Biochemist: The target is an XRE family transcriptional regulator from Bacteroidales, with this sequence: MKSKIRLYVIDNIKKRRLDNEWSQRYLGDCLNVSQGFIQKIENPKSDKSYNIDHLNELAKIFKCSIKDFFPDIPL

The starting antibody Fv, numbered sequentially along each chain, is: VH: QVQLQESGAGLVKPSETLSLTCGVAGGSMSGHTWSWIRQPPGKGLEWIGEITHIGRARYNPSLKSRVTISVDTSKSQFSLKLSSVTAADTAVYYCARLGHDDVTGESKEYWGQGTLVTVSS VL: DIQMTQSPSILSASVGDRVTITCRASQSISKNLAWYQQKPGKAPTLVIYDATKLQSGVPSRFSGTESGTEFTLTISSLQPDDFATYYCQQYYDQPLTFGQGTKLEIK

In silico complex, binder last:
């Protein structure tokens, strides 16, 4: 099971992906990972999560601050 | 409605480069992955590779040393180059937007009609 | 690469029959499996995606199932229009790979 902070970050990124109407495959191609990897990350029952390098690239892709993915306080 | 159309030479000499262009009409290339697939006559389908509108490409390892896929969003086109061809590269070549969209629960997938490319001396 | 093993290679059946085509993945692909129908001289058309979801416009006699790495396409009451070659295709990881195909012949 994923921790609360991992779920928060993943849900934020998933919302941004869905708001852009991007498929999991498109996001995977942007990050040089498989569609299955994105699918596992977005599955709350999986223990997969984005690493720091992924988050850095995602901030470039979504044109936002890396800090925008995180809550203001610890969870 | 998105429409895809392959174009390029239908006959290529051995050792030369196969070159195809896919024109995309009726929609934006942005936010999608654009694919090339081929099918030798009477045989199965082989995924060649794909590209995003920002130029990020992925290739089938079996073809990686000979294949280049590129995109020109200003012309709404993406292209395939396959170098050093042999008779084994004779196939119908399809361009496609493969769509297994998890967002809507409905897949929006589009294929070109296909174009036969024959490699012959 | 993820291998997709499809069986049978050729299937002969009569109108009204229930037919099942099987595809097995060499590793877990979750639900990232599509079924395509291809008629001679035409591009493939999507029938099933996400292993079990029916593509819009496809008759309800088509259905898909998933159990582990084994996937099936079933046509509950075969119609003349269903004569075609069928391919499974995984889209879990690159390279995207297809089964070798099943030619469905109507007796």

Structural biologist: All the structures are models, and the effects on binding are predictions that no experiment has checked.

Biochemist: What does heavy T33->I do?

Structural biologist: It is predicted to be tolerated. In CDR-H1, threonine hydrogen-bonds to target D29, whereas isoleucine rests against target R25 and Y26. Heavy H53 and R58 each lose some packing, so gains and losses seem to cancel. The starting design remains the current lead.

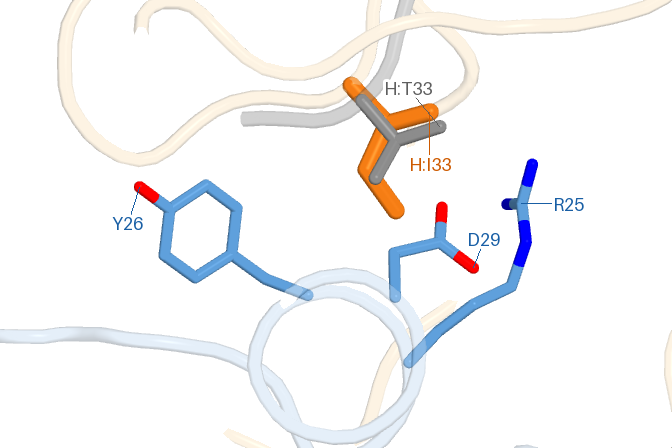
Heavy T33->I near target R25, Y26 and D29, with the old side chain gray, the new one orange and target residues blue. The close-ups each come from a single predicted structure, whose polar contacts are dashed; only those that persist from model to model count as bonds in the text.

Biochemist: And heavy T33->I/R58->K?

Structural biologist: That ranks about level, so neither mutation is kept. Isoleucine behaves as before. In CDR-H2, heavy R58 hydrogen-bonds to target N32 and the backbone of target G28 and V33. Of those bonds, lysine retains only the one to V33, but it adds a salt bridge to target D29, which may compensate.

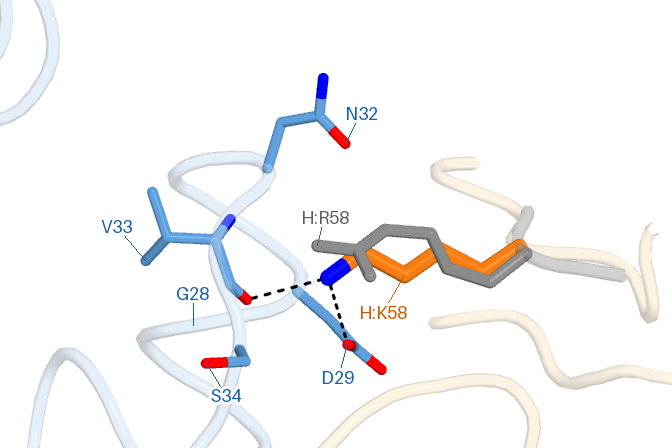
Heavy R58->K with target G28, D29, N32, V33 and S34.

Biochemist: How about heavy H32->M/I54->M?

Structural biologist: It is expected to neither help nor hurt, and the current lead stands. Both positions are peripheral: heavy H32 grazes target Y26, heavy I54 grazes target C30, and both methionines only brush Y26. A backbone hydrogen bond appears between heavy G31 and target S23, without evident benefit.

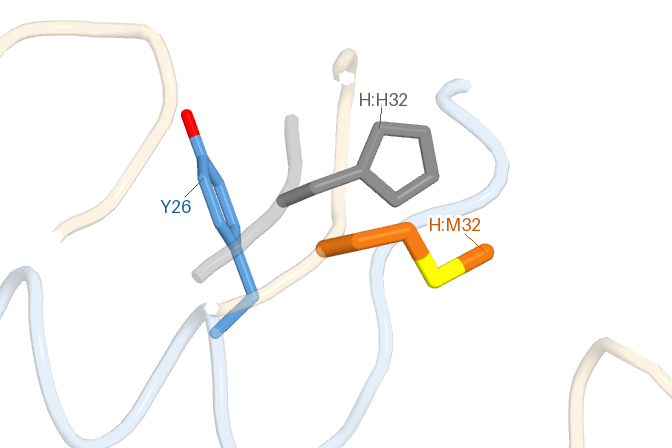
Heavy H32->M beside target Y26.

Biochemist: What happens with heavy T33->N/light Y92->F?

Structural biologist: The ranking holds steady, and the pair is set aside. Asparagine preserves the bond to target D29, adds one to the backbone of target Y26, and lies against R25 and Y26, though heavy H53 loses its packing there. In CDR-L3, phenylalanine keeps the backbone bond and packing with target G36 but, lacking the hydroxyl, lets go of target K40.

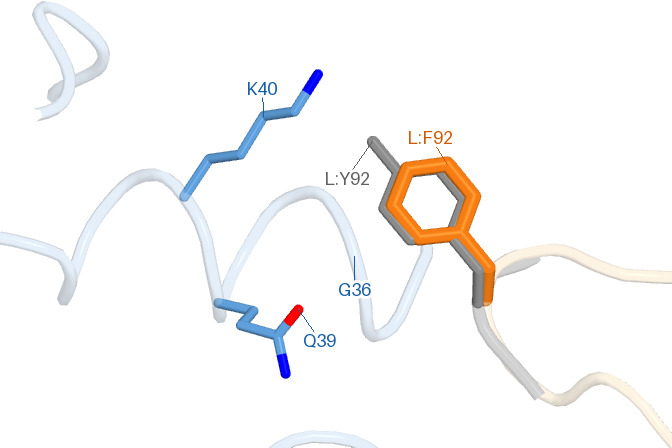
Light Y92->F with target G36, Q39 and K40.

Biochemist: And heavy H53->D/R58->N?

Structural biologist: The modelled interface improves greatly, and this becomes the current lead. Like histidine, aspartate contacts and hydrogen-bonds to target Y26. Asparagine retains target N32 and exchanges arginine's bonds to the target G28 and V33 backbone for bonds to target D29. Elsewhere in CDR-H2, heavy T52 and I54 now meet target C30, and heavy R56 forms a salt bridge with target E57. Heavy D102 also sits clear of the like charge on target E42. Shorter side chains may let the loop settle closer, but neither mutation can be credited alone.

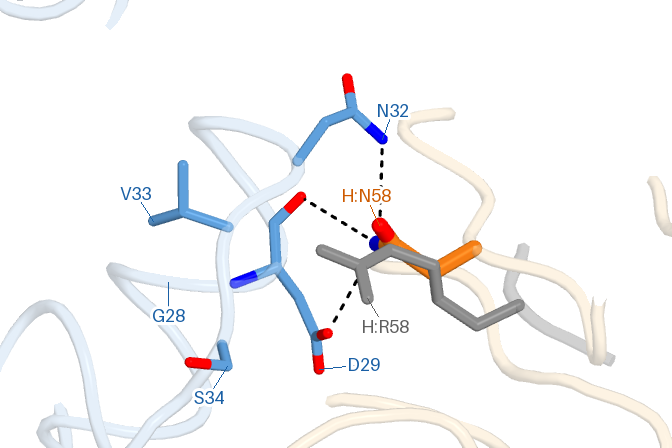
Heavy R58->N with target G28, D29, N32, V33 and S34.

Biochemist: What about heavy H32->Y/N58->R?

Structural biologist: It ranks alongside the current lead and is not adopted. Tyrosine, like histidine, only skims target Y26. The restored arginine makes a salt bridge to target D29 and bonds to target N32 and the V33 backbone, while heavy A57 and light D93 lose hydrogen bonds. This hints that asparagine is not essential to the previous gain, although the tyrosine could mask a cost.

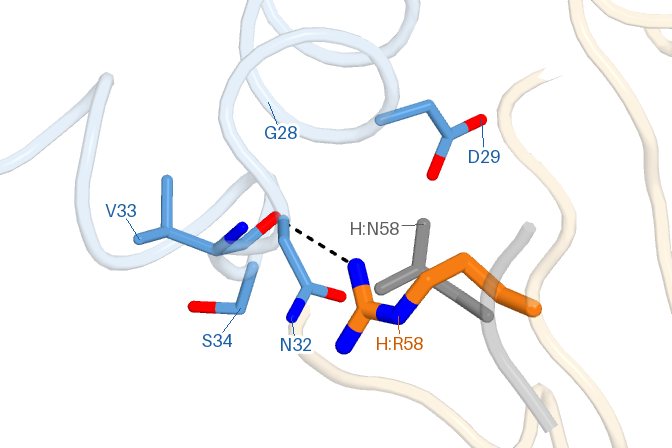
Heavy N58->R with target G28, D29, N32, V33 and S34.

Biochemist: And heavy H32->Y/light P95->F?

Structural biologist: This pair is predicted to be advantageous, and both mutations carry forward. Tyrosine again just brushes target Y26. Proline has no consistent target contact, and phenylalanine only grazes target R25. However, the backbones of light Y91 and D93 now hydrogen-bond to R25, and light Y92 bonds to target K40, while some heavy-chain contacts go, including the salt bridge to target E57. CDR-L3 may present its backbone better to the arginine, though the two mutations' contributions cannot be separated.

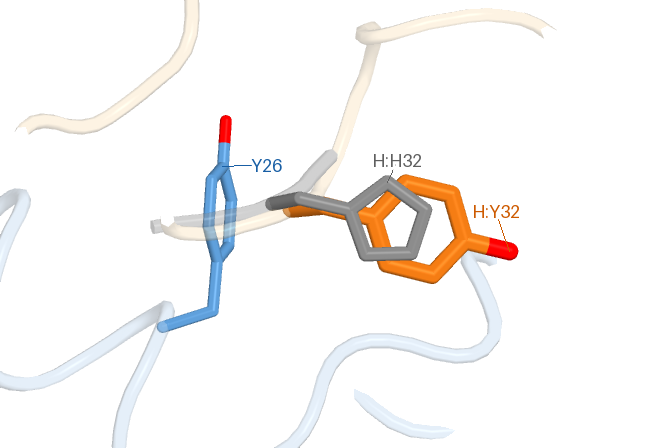
Heavy H32->Y beside target Y26.

Biochemist: How does heavy Y32->W/T33->W fare?

Structural biologist: It ranks far lower and is discarded. The current lead has a light touch on target Y26 and a bond to target D29 here, but the mutant has no reliable modelled placement, so its contacts are unknown. Two adjacent tryptophans may simply be too bulky.

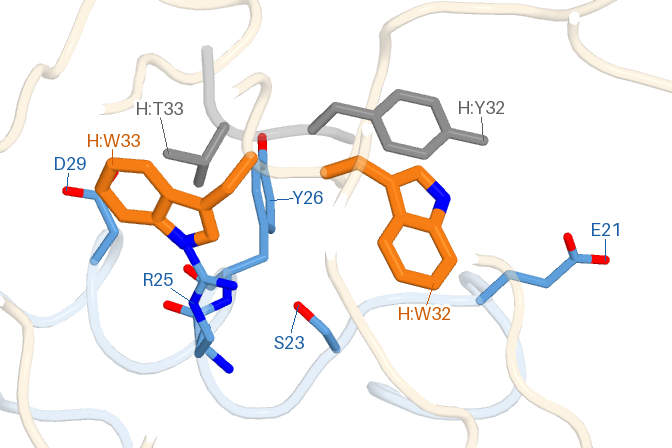
Heavy Y32->W/T33->W with target E21, S23, R25, Y26 and D29.

Biochemist: What does heavy D101->L do?

Structural biologist: It is expected to hurt, so aspartate stays. This CDR-H3 residue scarcely reaches target S23, and leucine scarcely reaches target Q35. Such faint contacts do not explain the decline.

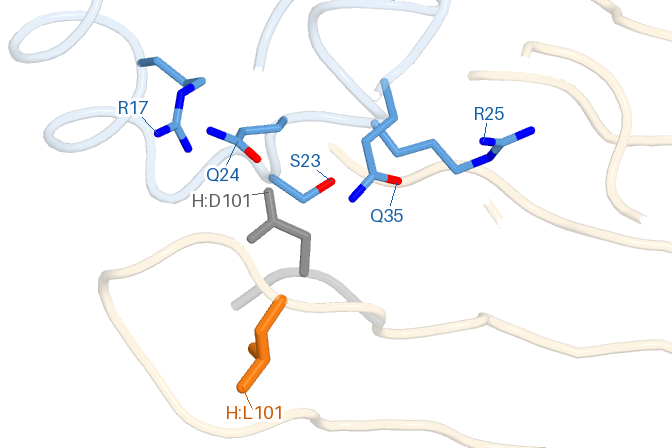
Heavy D101->L with target R17, S23, Q24, R25 and Q35.

Biochemist: And light Q94->E?

Structural biologist: That mutant is expected to be a weaker binder and is dropped. The CDR-L3 glutamine hydrogen-bonds to target N32 and lies against target V33 and S34. Glutamate keeps the S34 contact and a backbone bond to target R25, but loses N32 and V33. Its shape is similar, so the likely problem is the added charge or the missing amide donor.

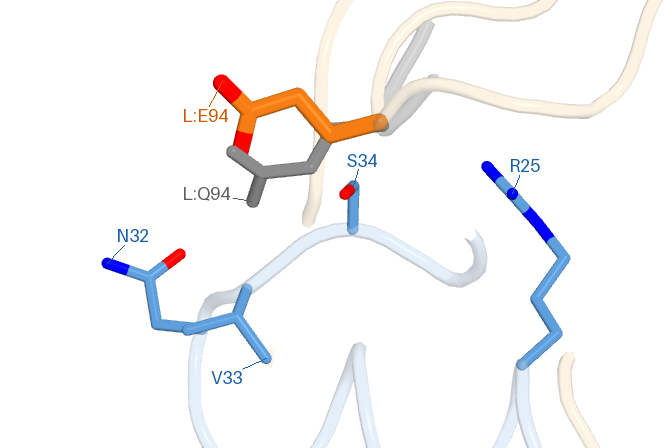
Light Q94->E with target R25, N32, V33 and S34.

Biochemist: What about light N32->Q/Y92->S?

Structural biologist: It is predicted to be tolerated, without displacing the current lead. In CDR-L1, glutamine keeps the bond to target Q39 and swaps target Q35 for the backbone of target G36. Serine retains the backbone bond to G36 but loses the ring's packing and the bond to target K40. New bonds from light S30 to target Q39 may help offset that.

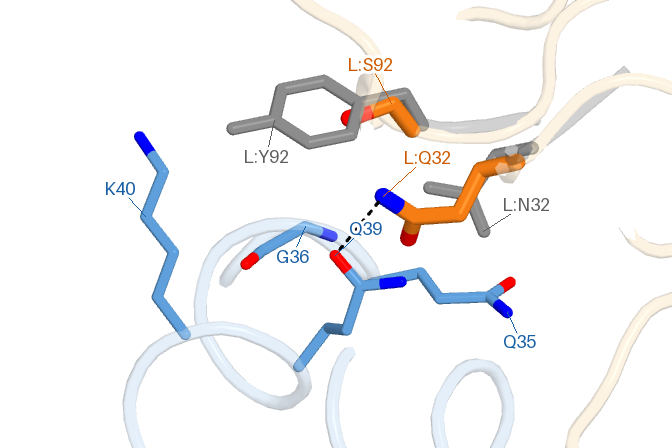
Light N32->Q/Y92->S with target Q35, G36, Q39 and K40.

Biochemist: How about heavy E50->Q/D101->L?

Structural biologist: The modelled interface deteriorates sharply, and neither mutation is kept. Heavy E50, in CDR-H2, forms a salt bridge with target R25 despite lying near the negative target D29. Glutamine hydrogen-bonds to both but gives up the charge pairing, and the backbone bonds from light Y91 and D93 to R25 disappear too. Leucine, like aspartate, hardly touches target S23. Since leucine alone costs less, the extra damage plausibly comes from disturbing the network around target R25.

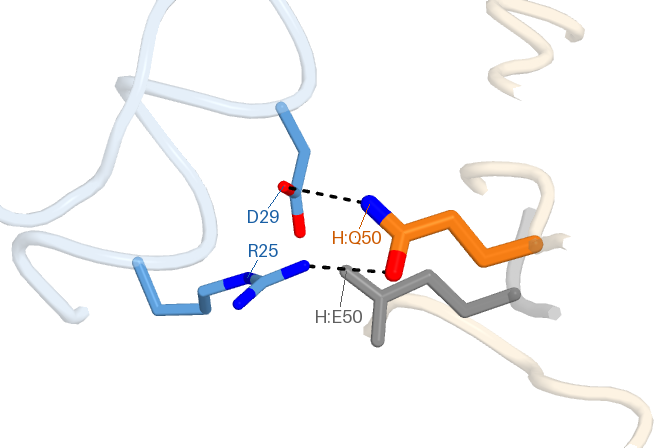
Heavy E50->Q with target R25 and D29.

Biochemist: What does heavy T33->N do alone?

Structural biologist: It ranks about the same, leaving the current lead in place. Asparagine maintains the bond to target D29 and adds contact with target Y26, while heavy R56 slips off target C30. It looks like an even exchange.

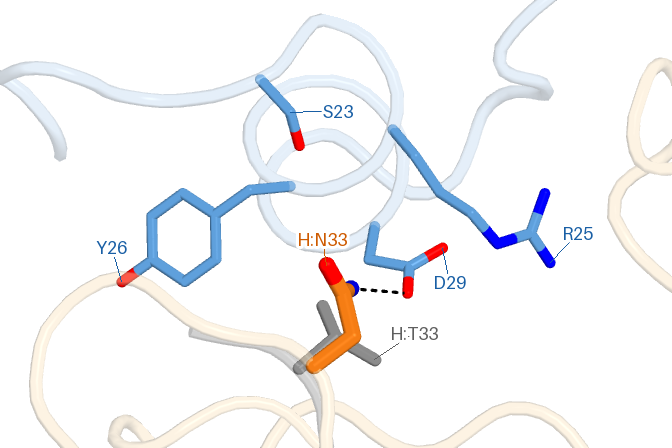
Heavy T33->N with target S23, R25, Y26 and D29.

Biochemist: And heavy T33->V?

Structural biologist: This is expected to help, and it joins the current lead. Valine replaces threonine's hydroxyl with a methyl, giving up the bond to target D29 to sit against target Y26. A compact nonpolar group seems to suit that ring. Hydrophobicity alone may not suffice, because the larger isoleucine brings no gain, albeit in the starting background.

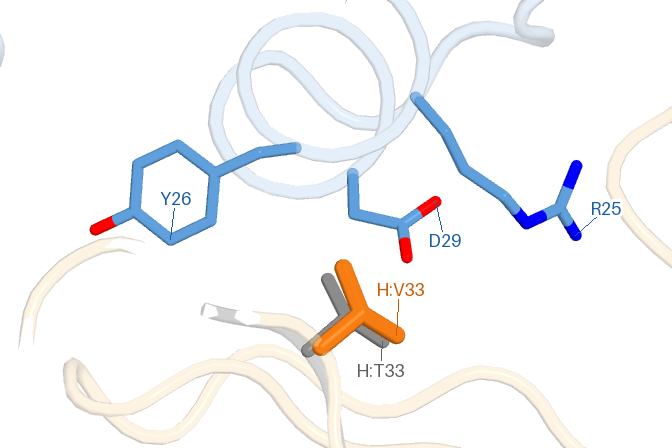
Heavy T33->V with target R25, Y26 and D29.

Biochemist: What happens with heavy G31->Y?

Structural biologist: It is predicted to be damaging, so glycine stays. Tyrosine presses against target W22 and Y26, which this CDR-H1 glycine only skirts, but light N32 loses its bond to target Q35. The ring may shift the docking, or the loop may need glycine's flexibility.

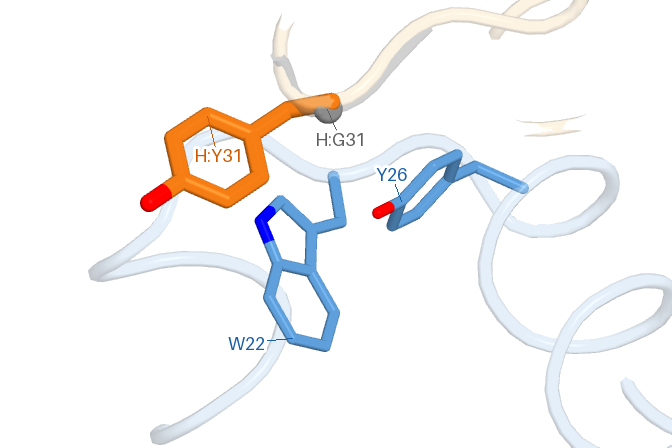
Heavy G31->Y with target W22 and Y26.

Biochemist: And heavy Y32->P/N58->H?

Structural biologist: That ranks lower and is not retained. Proline, like tyrosine, makes little contact with target Y26. Histidine bonds to target N32 but merely leans on target D29, where asparagine makes a hydrogen bond. Heavy T52 also loses D29, and light N32 loses target Q35. Either these losses or proline's constraint on the backbone could be responsible.

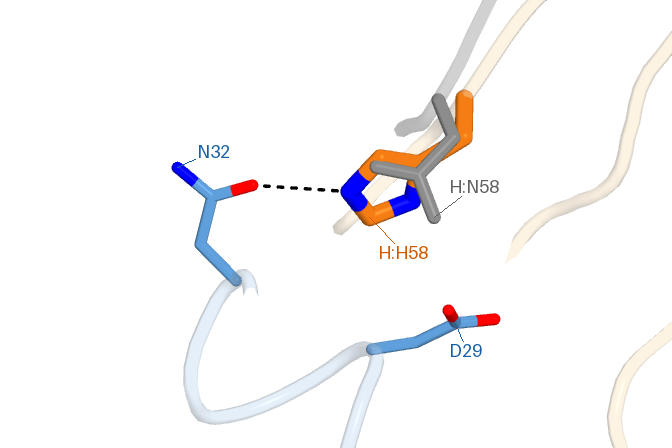
Heavy N58->H with target D29 and N32.

Biochemist: How does heavy T52->R/I54->F fare?

Structural biologist: It is expected to be a much weaker binder, so the current lead stands. Threonine nestles against target Y26, D29 and C30, whereas arginine keeps only D29. Phenylalanine adds target Y26 to isoleucine's C30 contact, but heavy R56 leaves C30, and light N32 loses its bonds to target Q35 and Q39. The combined bulk in CDR-H2 may tilt the whole Fv.

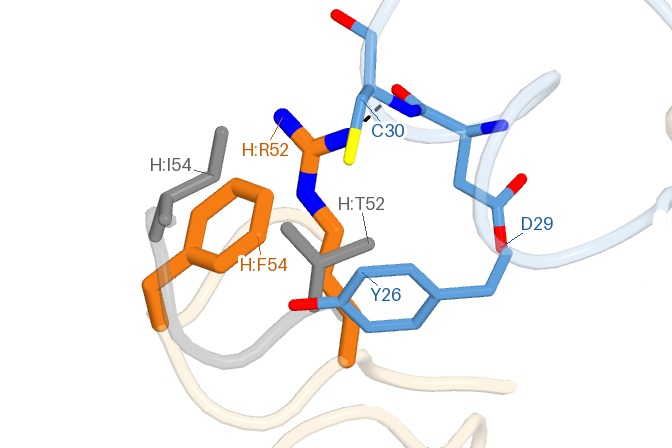
Heavy T52->R/I54->F with target Y26, D29 and C30.

Biochemist: Which design ranks highest overall?

Structural biologist: The one carrying heavy H32->Y/T33->V/H53->D/R58->N and light P95->F. It ranks far above the start, and its interface is confidently predicted. Its sequence is: VH: QVQLQESGAGLVKPSETLSLTCGVAGGSMSGYVWSWIRQPPGKGLEWIGEITDIGRANYNPSLKSRVTISVDTSKSQFSLKLSSVTAADTAVYYCARLGHDDVTGESKEYWGQGTLVTVSS VL: DIQMTQSPSILSASVGDRVTITCRASQSISKNLAWYQQKPGKAPTLVIYDATKLQSGVPSRFSGTESGTEFTLTISSLQPDDFATYYCQQYYDQFLTFGQGTKLEIK

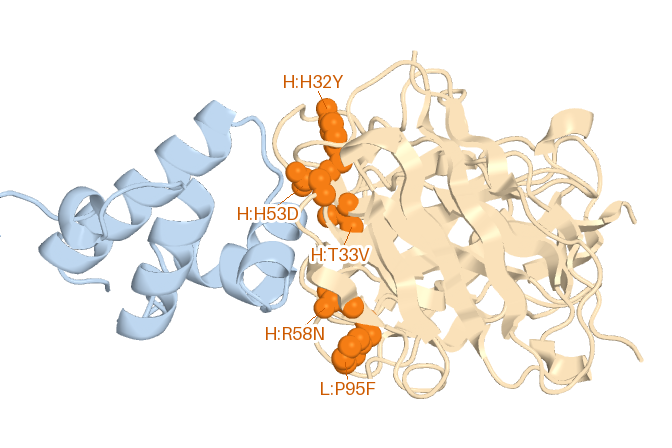
The final complex, with the target pale blue, the binder pale orange and side chains that differ from the start as orange spheres.

Biochemist: So what does this target want from a binder?

Structural biologist: The predictions favor surrounding target R25 with an acid at heavy 50 and the backbone of light 91, 93 and 94. At target Y26, D29 and C30, they favor compact side chains: valine at heavy 33, threonine at heavy 52, and the pairing of aspartate at heavy 53 with asparagine at heavy 58. A neutral amide at light 94 suits target N32, and aromatics at heavy 32 and light 95 are favored together, despite little direct contact.

Around this core, light N32 bonds to target Q35 and Q39, and salt bridges join heavy R56 to target E57 and heavy D102 to target R17, though no mutation probes those bridges directly. Light 92 appears permissive, keeping its backbone bond to target G36 with each side chain tried.

The predictions disfavor an acid at light 94, leucine at heavy 101 and tyrosine at heavy 31. From paired mutations, they also argue against neutralizing heavy 50, combining proline at heavy 32 with histidine at heavy 58, and crowding heavy 32 and 33, or heavy 52 and 54, with large side chains.